Q: How does an antibody grip a mostly helical surface where acidic and basic side chains lie beside leucines and alanines? Covering nonpolar groups is favorable, but burying an unpaired charge is costly. The target is D-aminoacyl-tRNA deacylase from Mycobacterium tuberculosis: MRVLVQRVSSAAVRVDGRVVGAIRPDGQGLVAFVGVTHGDDLDKARRLAEKLWNLRVLADEKSASDMHAPILVISQFTLYADTAKGRRPSWNAAAPGAVAQPLIAAFAAALRQLGAHVEAGVFGAHMQVELVNDGPVTVMLEG

The starting antibody Fv is: VH: QVQLVQSGAEVKKPGASVKVSCKASGYTYTGYIIHWVRQAPGQGLEWMGYILSNALLLKYNEKFKGKATMTSDTSASTAYMELSSLRSDDTAVYYCAREDLSELYFDYWGQGTTVTVSS VL: DIVMTQSPSTLSASVGDRVTITCKASQSVGKFLAWYQQKPGKAPKLLISDATNLQSGVPSRFSGSGSGTEFTLTISSLQPDDFATYFCQQLYSSNYTFGQGTKLEIK

Modelled complex:
Amino acid sequence: MRVLVQRVSSAAVRVDGRVVGAIRPDGQGLVAFVGVTHGDDLDKARRLAEKLWNLRVLADEKSASDMHAPILVISQFTLYADTAKGRRPSWNAAAPGAVAQPLIAAFAAALRQLGAHVEAGVFGAHMQVELVNDGPVTVMLEG
Amino acid sequence: QVQLVQSGAEVKKPGASVKVSCKASGYTYTGYIIHWVRQAPGQGLEWMGYILSNALLLKYNEKFKGKATMTSDTSASTAYMELSSLRSDDTAVYYCAREDLSELYFDYWGQGTTVTVSS
Amino acid sequence: DIVMTQSPSTLSASVGDRVTITCKASQSVGKFLAWYQQKPGKAPKLLISDATNLQSGVPSRFSGSGSGTEFTLTISSLQPDDFATYFCQQLYSSNYTFGQGTKLEIK
């Protein structure tokens, strides 16, 4: 499981021109792009959620848990793109949607159980993600 | 009206196998996880493993690898657990339980299936 | 494996009493903890999720508290229907370990 984390001053996701999730932090928030690979399980989802919640990437080395920062969760199977061969990416390392959807739901639910305000995109939809990376700060978490 | 209905009680000899069923109704079976939990007589609860309803995601407690085999039939909305090479210490009540993917806890349980292994 | 230790193992109390059951984890489980009630010959019933969230249809006399390594289930005024065994379960890590149970006996 891979989580690409961006520190943001604002973020929103649109499907068919309509906002389906947005965060407007009083300061900073996080966008988490989540990809699932074969062999991932519920444990990895829960552990990466806790890792993200306590990751000290906000101003003054604070975590989202320290600042009660909001988190926007977006499914992103392309984090498992294999670009080693030619110019066309392969997606063989990405888990099927029927596996990825439940694990991303578990990741978001784990964040909510830890106390996070979580907004989410729509799994499998064509999504337009708008964000302002505030830093920039971009970190990859992997479990 | 969410229900998990398990197969009836079984009495087996050592060395036999048993297949316990867990039929789901009152909800859309796909997209949920089924857990298996055992309770030996007078004992606590022990998690055995889980299976996603489409059988594409599963995990065993290491203690039960080789003993238990979990399967799922989406067309019948039914999860199964087979126990092989039964021993007297496999005597227990075996429960199935549903996990909602958005809630992360076991919200509905089957009534349990008593498996008795005796010579 | 995360070990969940409940205390007491058995508790005798009268109708109307306030009772408290504790659950201790061998390492932090955050708020990933559930409480169950089990009556003789019946499946467990979920009472509390996320350490503190009372499930729909569960009487308001039940409450949960705690986080990390120490958790409590409280029954504010014990009723005859509350005779049962109570289990905690951690949902933080694989093996999803249960406590050994607390048998609540009504005097």
């Amino acid at each position: 499981m891979r989580v690409l984390v961006q520190r943001v001053s604002s973020a929103a996701v649109r499907v068919d021109g309509r906002v389906v999730g947005a965060i407007r932090p009083d300061g900073q928030g996080l966008v988490a792009f989540v990809g699932v690979t074969h062999g991932d399980d519920l444990d990895k989802a829960r552990r990466l959620a806790e890792k993200l919640w306590n990751l000290r990437v906000l101003a003054d080395e604070k975590s989202a848990s320290d600042m009660h920062a909001p988190i926007l969760v977006i499914s992103q199977f392309t984090l498992y793109a294999d670009t080693a061969k030619g110019r066309r990416p392969s997606w063989n390392a990405a888990a099927p949607g029927a596996v990825a959807q439940p694990l991303i739901a578990a990741f978001a639910a784990a964040l909510r159980q830890l106390g996070a305000h979580v907004e989410a995109g729509v799994f499998g939809a064509h999504m337009q993600v708008e964000l302002v990376n505030d830093g920039p700060v971009t970190v990859m978490l992997e479990g | 009206q969410v229900q998990l209905v398990q197969s009836g009680a079984e009495v087996k000899k050592p060395g036999a196998s048993v297949k316990v069923s867990c039929k789901a109704s009152g909800y859309t079976y796909t997209g949920y996880i089924i857990h298996w939990v055992r309770q030996a007589p007078g004992q606590g609860l022990e998690w055995m493993g889980y299976i996603l309803s489409n059988a594409l995601l599963l995990k065993y407690n290491e203690k039960f690898k080789g003993k238990a085999t979990m399967t799922s039939d989406t067309s019948a909305s039914t999860a199964y657990m087979e126990l092989s090479s039964l021993r007297s210490d496999d005597t227990a009540v075996y429960y199935c339980a549903r996990e909602d993917l958005s809630e992360l806890y076991f919200d509905y349980w089957g009534q349990g299936t008593t498996v008795t292994v005796s010579s | 494996d995360i070990v969940m230790t409940q205390s007491p193992s058995t508790l005798s109390a009268s109708v109307g009493d306030r009772v408290t059951i504790t659950c201790k984890a061998s390492q932090s489980v955050g708020k990933f903890l559930a409480w169950y009630q089990q009556k003789p010959g019946k499946a467990p019933k979920l009472l509390i999720s996320d350490a503190t969230n009372l499930q729909s249809g569960v009487p308001s006399r039940f409450s949960g508290s705690g986080s990390g390594t120490e958790f409590t289930l409280t029954i504010s005024s014990l009723q005859p229907d509350d005779f049962a065994t109570y289990f905690c379960q951690q949902l933080y890590s694989s093996n999803y370990t249960f406590g050994q149970g607390t048998k609540l006996e009504i005097k």

A: All structures and outcomes here come from computation, with no experimental measurement. HC and LC mark the antibody's heavy and light chains, and residues without either label belong to the target. Numbering is sequential along each chain.

Q: What does HC L101V/LC Y92K do?

A: It ranks lower than the start, which remains the current lead. HC L101 in CDR-H3 rests against P102, while LC Y92 in CDR-L3 hydrogen-bonds to E50. The candidate has no reliable pose, so the cause is unclear.

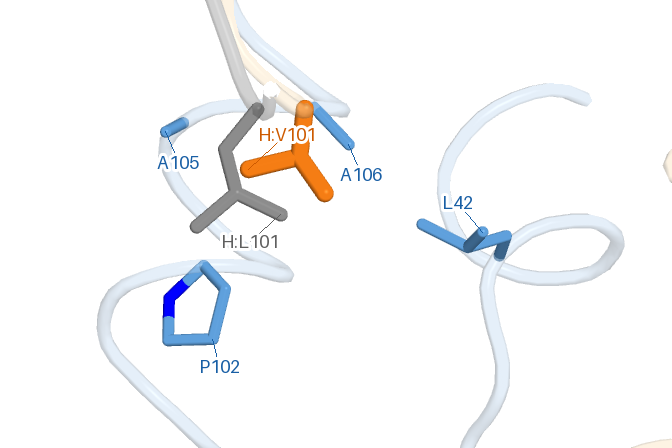
HC L101V is shown with the old side chain gray, the new one orange, and target L42, P102, A105 and A106 blue. Each close-up shows one of several predicted models, with close polar atoms joined by dashes; only those that persist from model to model count as bonds in the text.

Q: And HC Y50R/LC L91F?

A: That scores far below the start. HC Y50 in CDR-H2 lies against L42 and hydrogen-bonds to its backbone, and the LC L91 backbone bonds to R46. Arginine may be unwelcome beside a leucine, but the new contacts cannot be modelled with confidence.

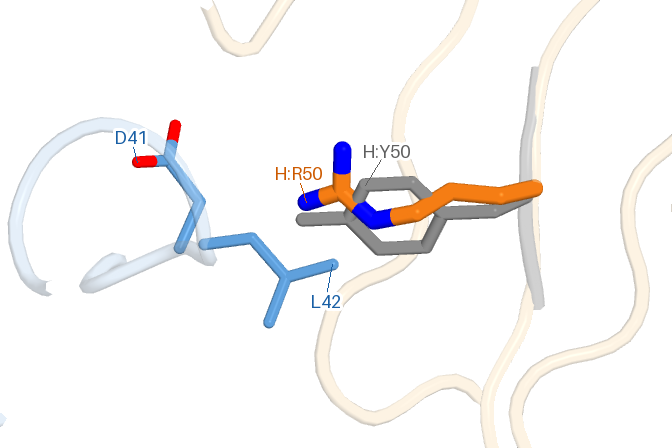
HC Y50R is overlaid on the earlier design's pose, near target D41 and L42.

Q: How about HC L57K/HC L101M?

A: The predicted effect is strongly negative. The original leucines cover L103 and P102, respectively. Putting a charge on that nonpolar patch could be costly, though an uncertain pose and two simultaneous replacements leave this a guess.

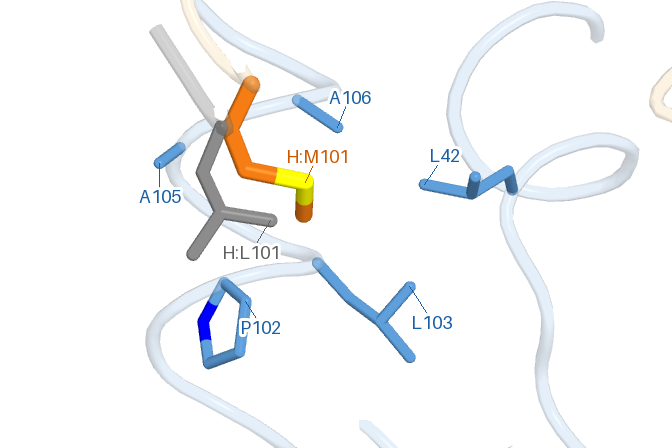
HC L101M appears with target L42, P102, L103, A105 and A106.

Q: What happens with LC S93K?

A: It ranks higher and becomes the current lead. This CDR-L3 serine only grazes D43 and R47, and the lysine just brushes D43, while HC K59 loses its packing against D41. These contacts do not explain the gain, though attraction to the acidic surroundings might.

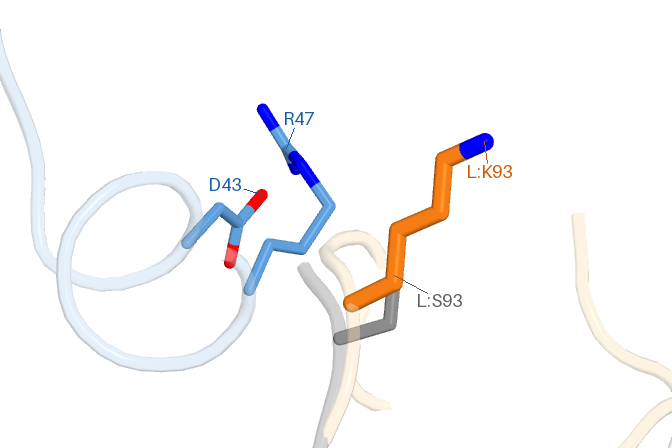
LC S93K is drawn beside target D43 and R47.

Q: Building on that, what about LC F32L?

A: It is a far poorer predicted binder. The CDR-L1 phenylalanine sits against A110 and L114, and with leucine no dependable placement emerges. The broad aromatic ring probably fits this surface in a way that leucine cannot.

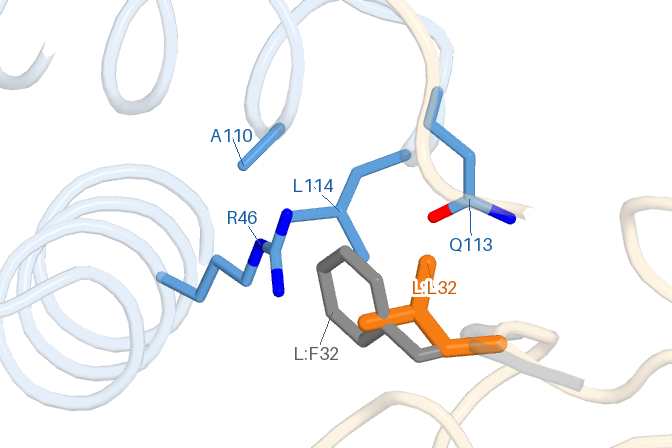
LC F32L is shown among target R46, A110, Q113 and L114.

Q: How does HC Y50I/HC S102M fare?

A: It ranks far lower, with an uncertain binding mode. Isoleucine lacks the hydroxyl that HC Y50 offers to the L42 backbone, and methionine adds bulk where HC S102 skims A109. Either could be responsible.

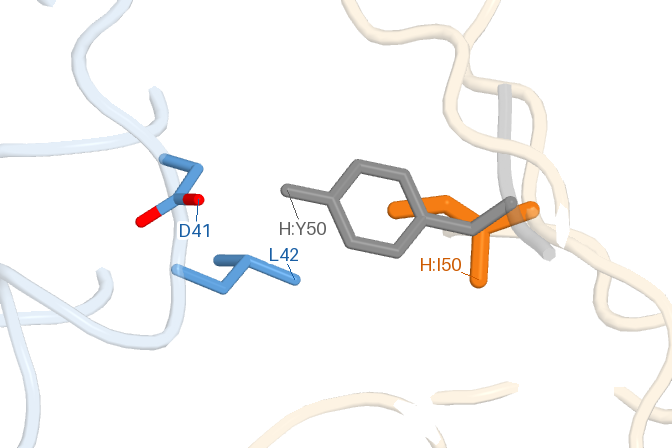
HC Y50I appears next to target D41 and L42.

Q: And LC S94K/LC Y96L?

A: This candidate scores far below the current lead. LC S94 hydrogen-bonds to D43 through both backbone and side chain, and LC Y96 bonds to D43 and R46. Removing both hydroxyls plausibly dismantles this network, although there is no trustworthy structure to inspect.

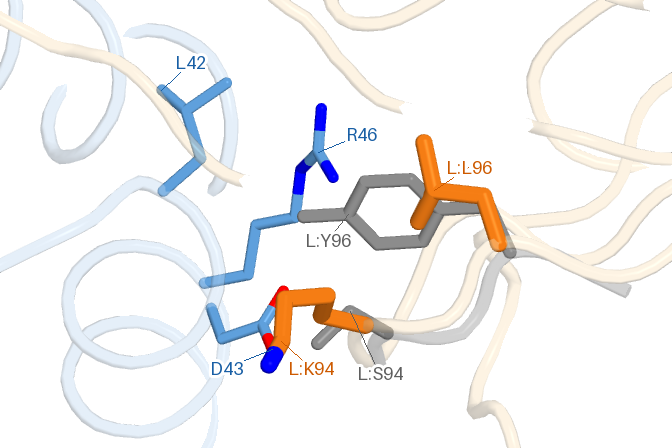
LC S94K/LC Y96L is drawn with target L42, D43 and R46.

Q: What comes of LC F32M/LC Y96K?

A: The predicted effect is negative. LC M32 leans on R46 and Q113 instead of A110 and L114. LC K96 finds no stable partner, giving up the tyrosine's bonds to D43 and R46. Other losses include the salt bridge from HC K59 to D41. A nearby aspartate apparently does not guarantee that a lysine pairs with it.

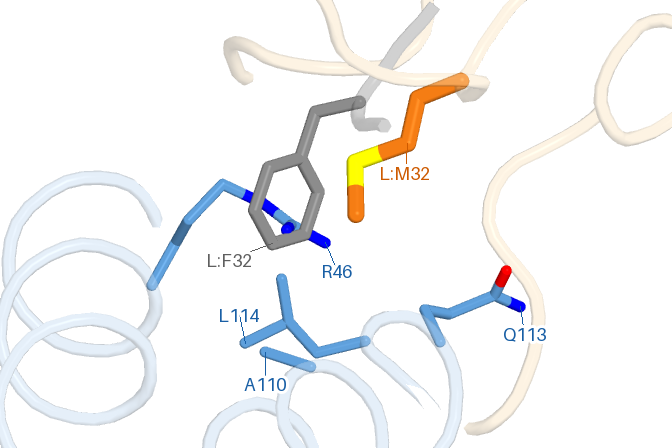
LC F32M is shown with target R46, A110, Q113 and L114.

Q: What about HC L57I?

A: It ranks far lower. The CDR-H2 leucine contacts L103, whereas the isoleucine candidate cannot be placed confidently. Both side chains are nonpolar and equal in size, so the branching position seems to matter.

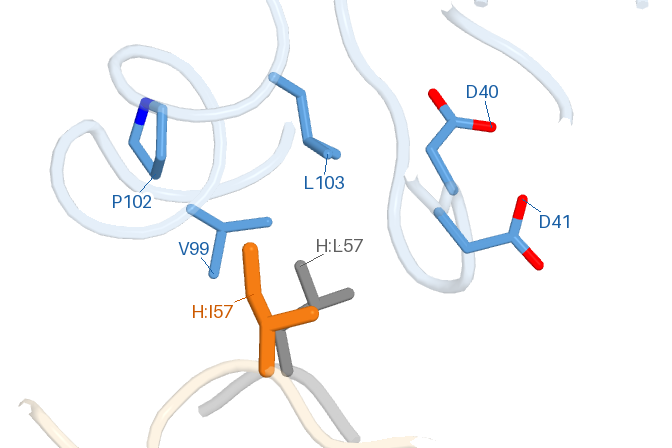
HC L57I appears near target D40, D41, V99, P102 and L103.

Q: How does HC L101M/LC G30K compare?

A: It is a better predicted binder, and both replacements carry forward. Where leucine meets only P102, HC M101 also reaches L42 and L103 and forms a backbone-to-backbone hydrogen bond with A106. In CDR-L1, glycine hardly reaches E50, but LC K30 lies against it in a salt bridge. Either may supply the gain. Methionine's earlier poor showing therefore probably owes more to HC L57K.

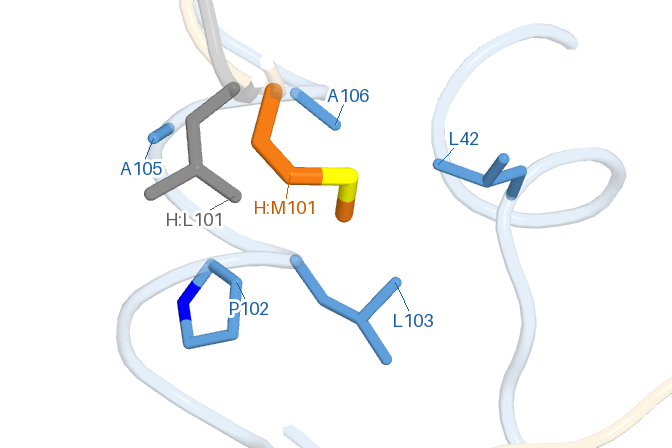
HC L101M is drawn among target L42, P102, L103, A105 and A106.

Q: And HC S102T/LC S94T?

A: That scores below the current lead. HC T102 still only skims A109, and LC T94 keeps both bonds to D43 while adding packing. However, HC M101 loses its contacts with L42, L103 and A106, perhaps because a branched neighbor shifts the loop.

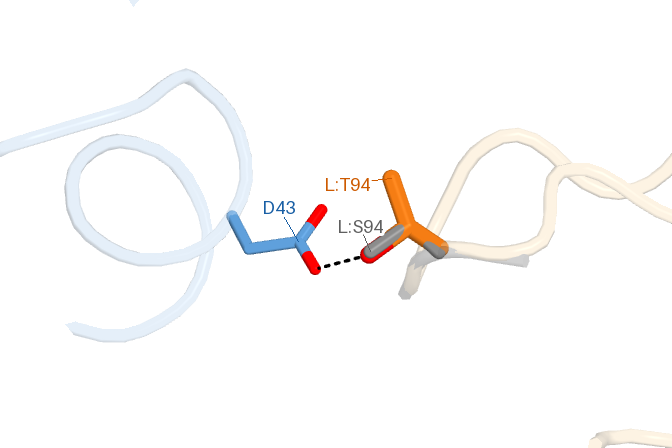
LC S94T is shown beside target D43.

Q: What does HC S53A/HC E103K do?

A: Its predicted effect is positive, making it the current lead. HC position 53 has no lasting target contact either way, and HC K103 keeps the glutamate's backbone bond to Q113. That glutamine loses packing from HC L104 and a hydrogen bond from LC D50, so the contacts offer no explanation. The charge reversal may suit a site that is acidic overall.

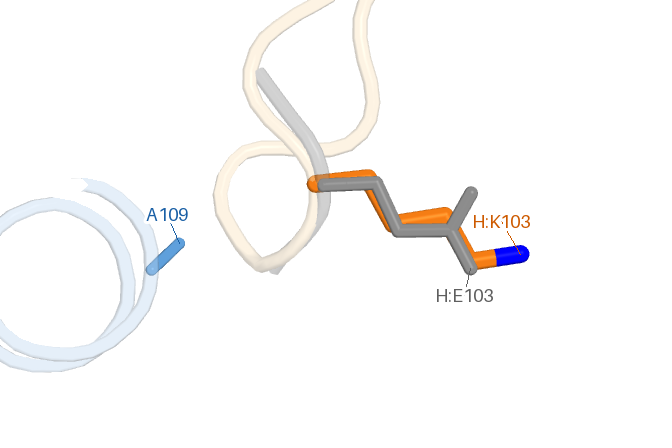
HC E103K appears with target A109.

Q: How about HC L58I/LC K31T?

A: It ranks far lower. HC position 58 has no steady partner before or after. LC K31 rests on L114, while threonine instead bonds to the Q113 backbone. Despite gains elsewhere, the backbone bonds from HC M101 to A106 and HC K103 to Q113 vanish, suggesting that CDR-H3 sits less well.

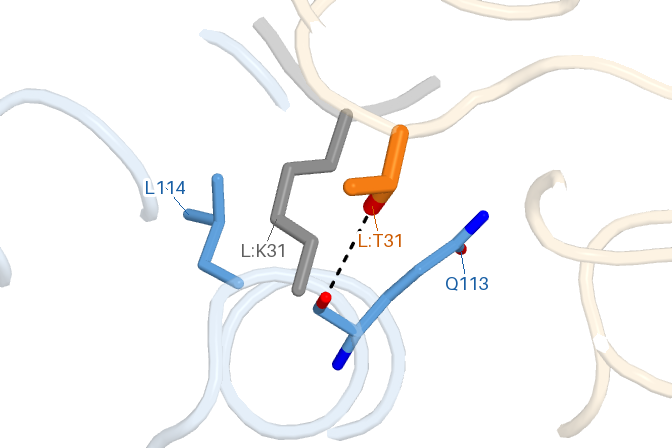
LC K31T is drawn near target Q113 and L114.

Q: And LC N95P?

A: It is a poorer predicted binder, so the current lead stays. Neither residue holds a target contact, and contacts gained elsewhere with Q113 and R47 do not explain the drop. Proline might constrain CDR-L3 unfavorably.

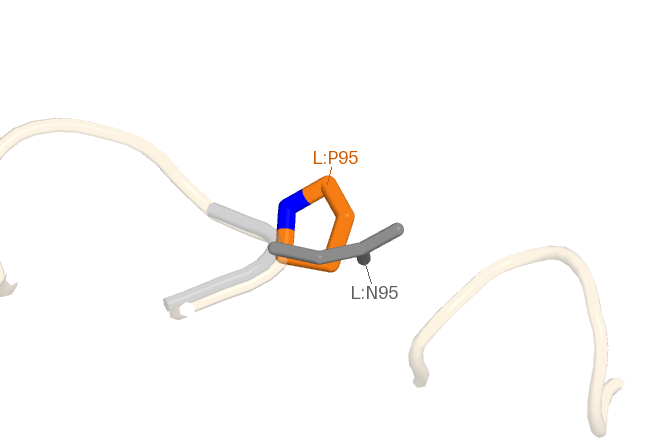
LC N95P is shown with no target residue close enough to draw.

Q: Which design ranks highest overall?

A: The one carrying HC S53A/L101M/E103K and LC G30K/S93K, which scores far above the start and has a confidently predicted interface: VH: QVQLVQSGAEVKKPGASVKVSCKASGYTYTGYIIHWVRQAPGQGLEWMGYILANALLLKYNEKFKGKATMTSDTSASTAYMELSSLRSDDTAVYYCAREDMSKLYFDYWGQGTTVTVSS VL: DIVMTQSPSTLSASVGDRVTITCKASQSVKKFLAWYQQKPGKAPKLLISDATNLQSGVPSRFSGSGSGTEFTLTISSLQPDDFATYFCQQLYKSNYTFGQGTKLEIK

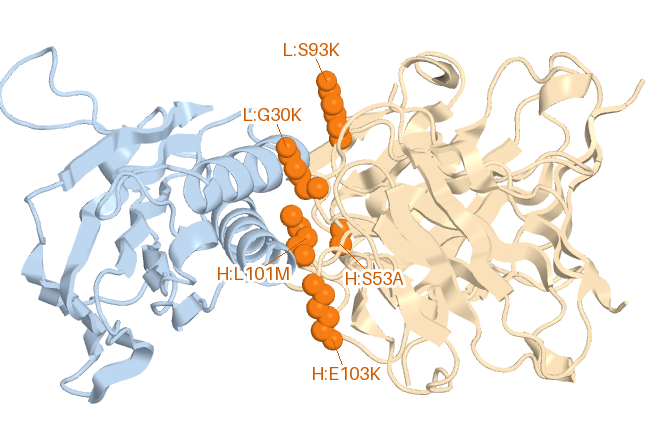
The whole complex shows the target pale blue and the antibody pale orange, with side chains that differ from the start as orange spheres.

Q: What does this target want from a binder?

A: The predictions favor closely fitted nonpolar cover for L42, V99, P102 and L103, supplied by HC I33, HC Y50, HC L56, HC L57 and flexible HC M101. HC L104 and aromatic LC F32 extend that cover between A106 and L114.

They also favor partners for the target's charges: HC K59 for D41 and D43, HC E99 for R46, and LC K30 for E50. Hydroxyls at LC S94 and LC Y96 complete the network around D43.

Added lysines appear welcome at the margins, as at LC position 93, but every candidate that puts a positive charge in place of a side chain already packing or hydrogen-bonding ranks lower, always alongside another replacement. The clearest things to avoid are LC F32L, HC L57I and, less severely, LC N95P, each of which has a negative predicted effect on its own.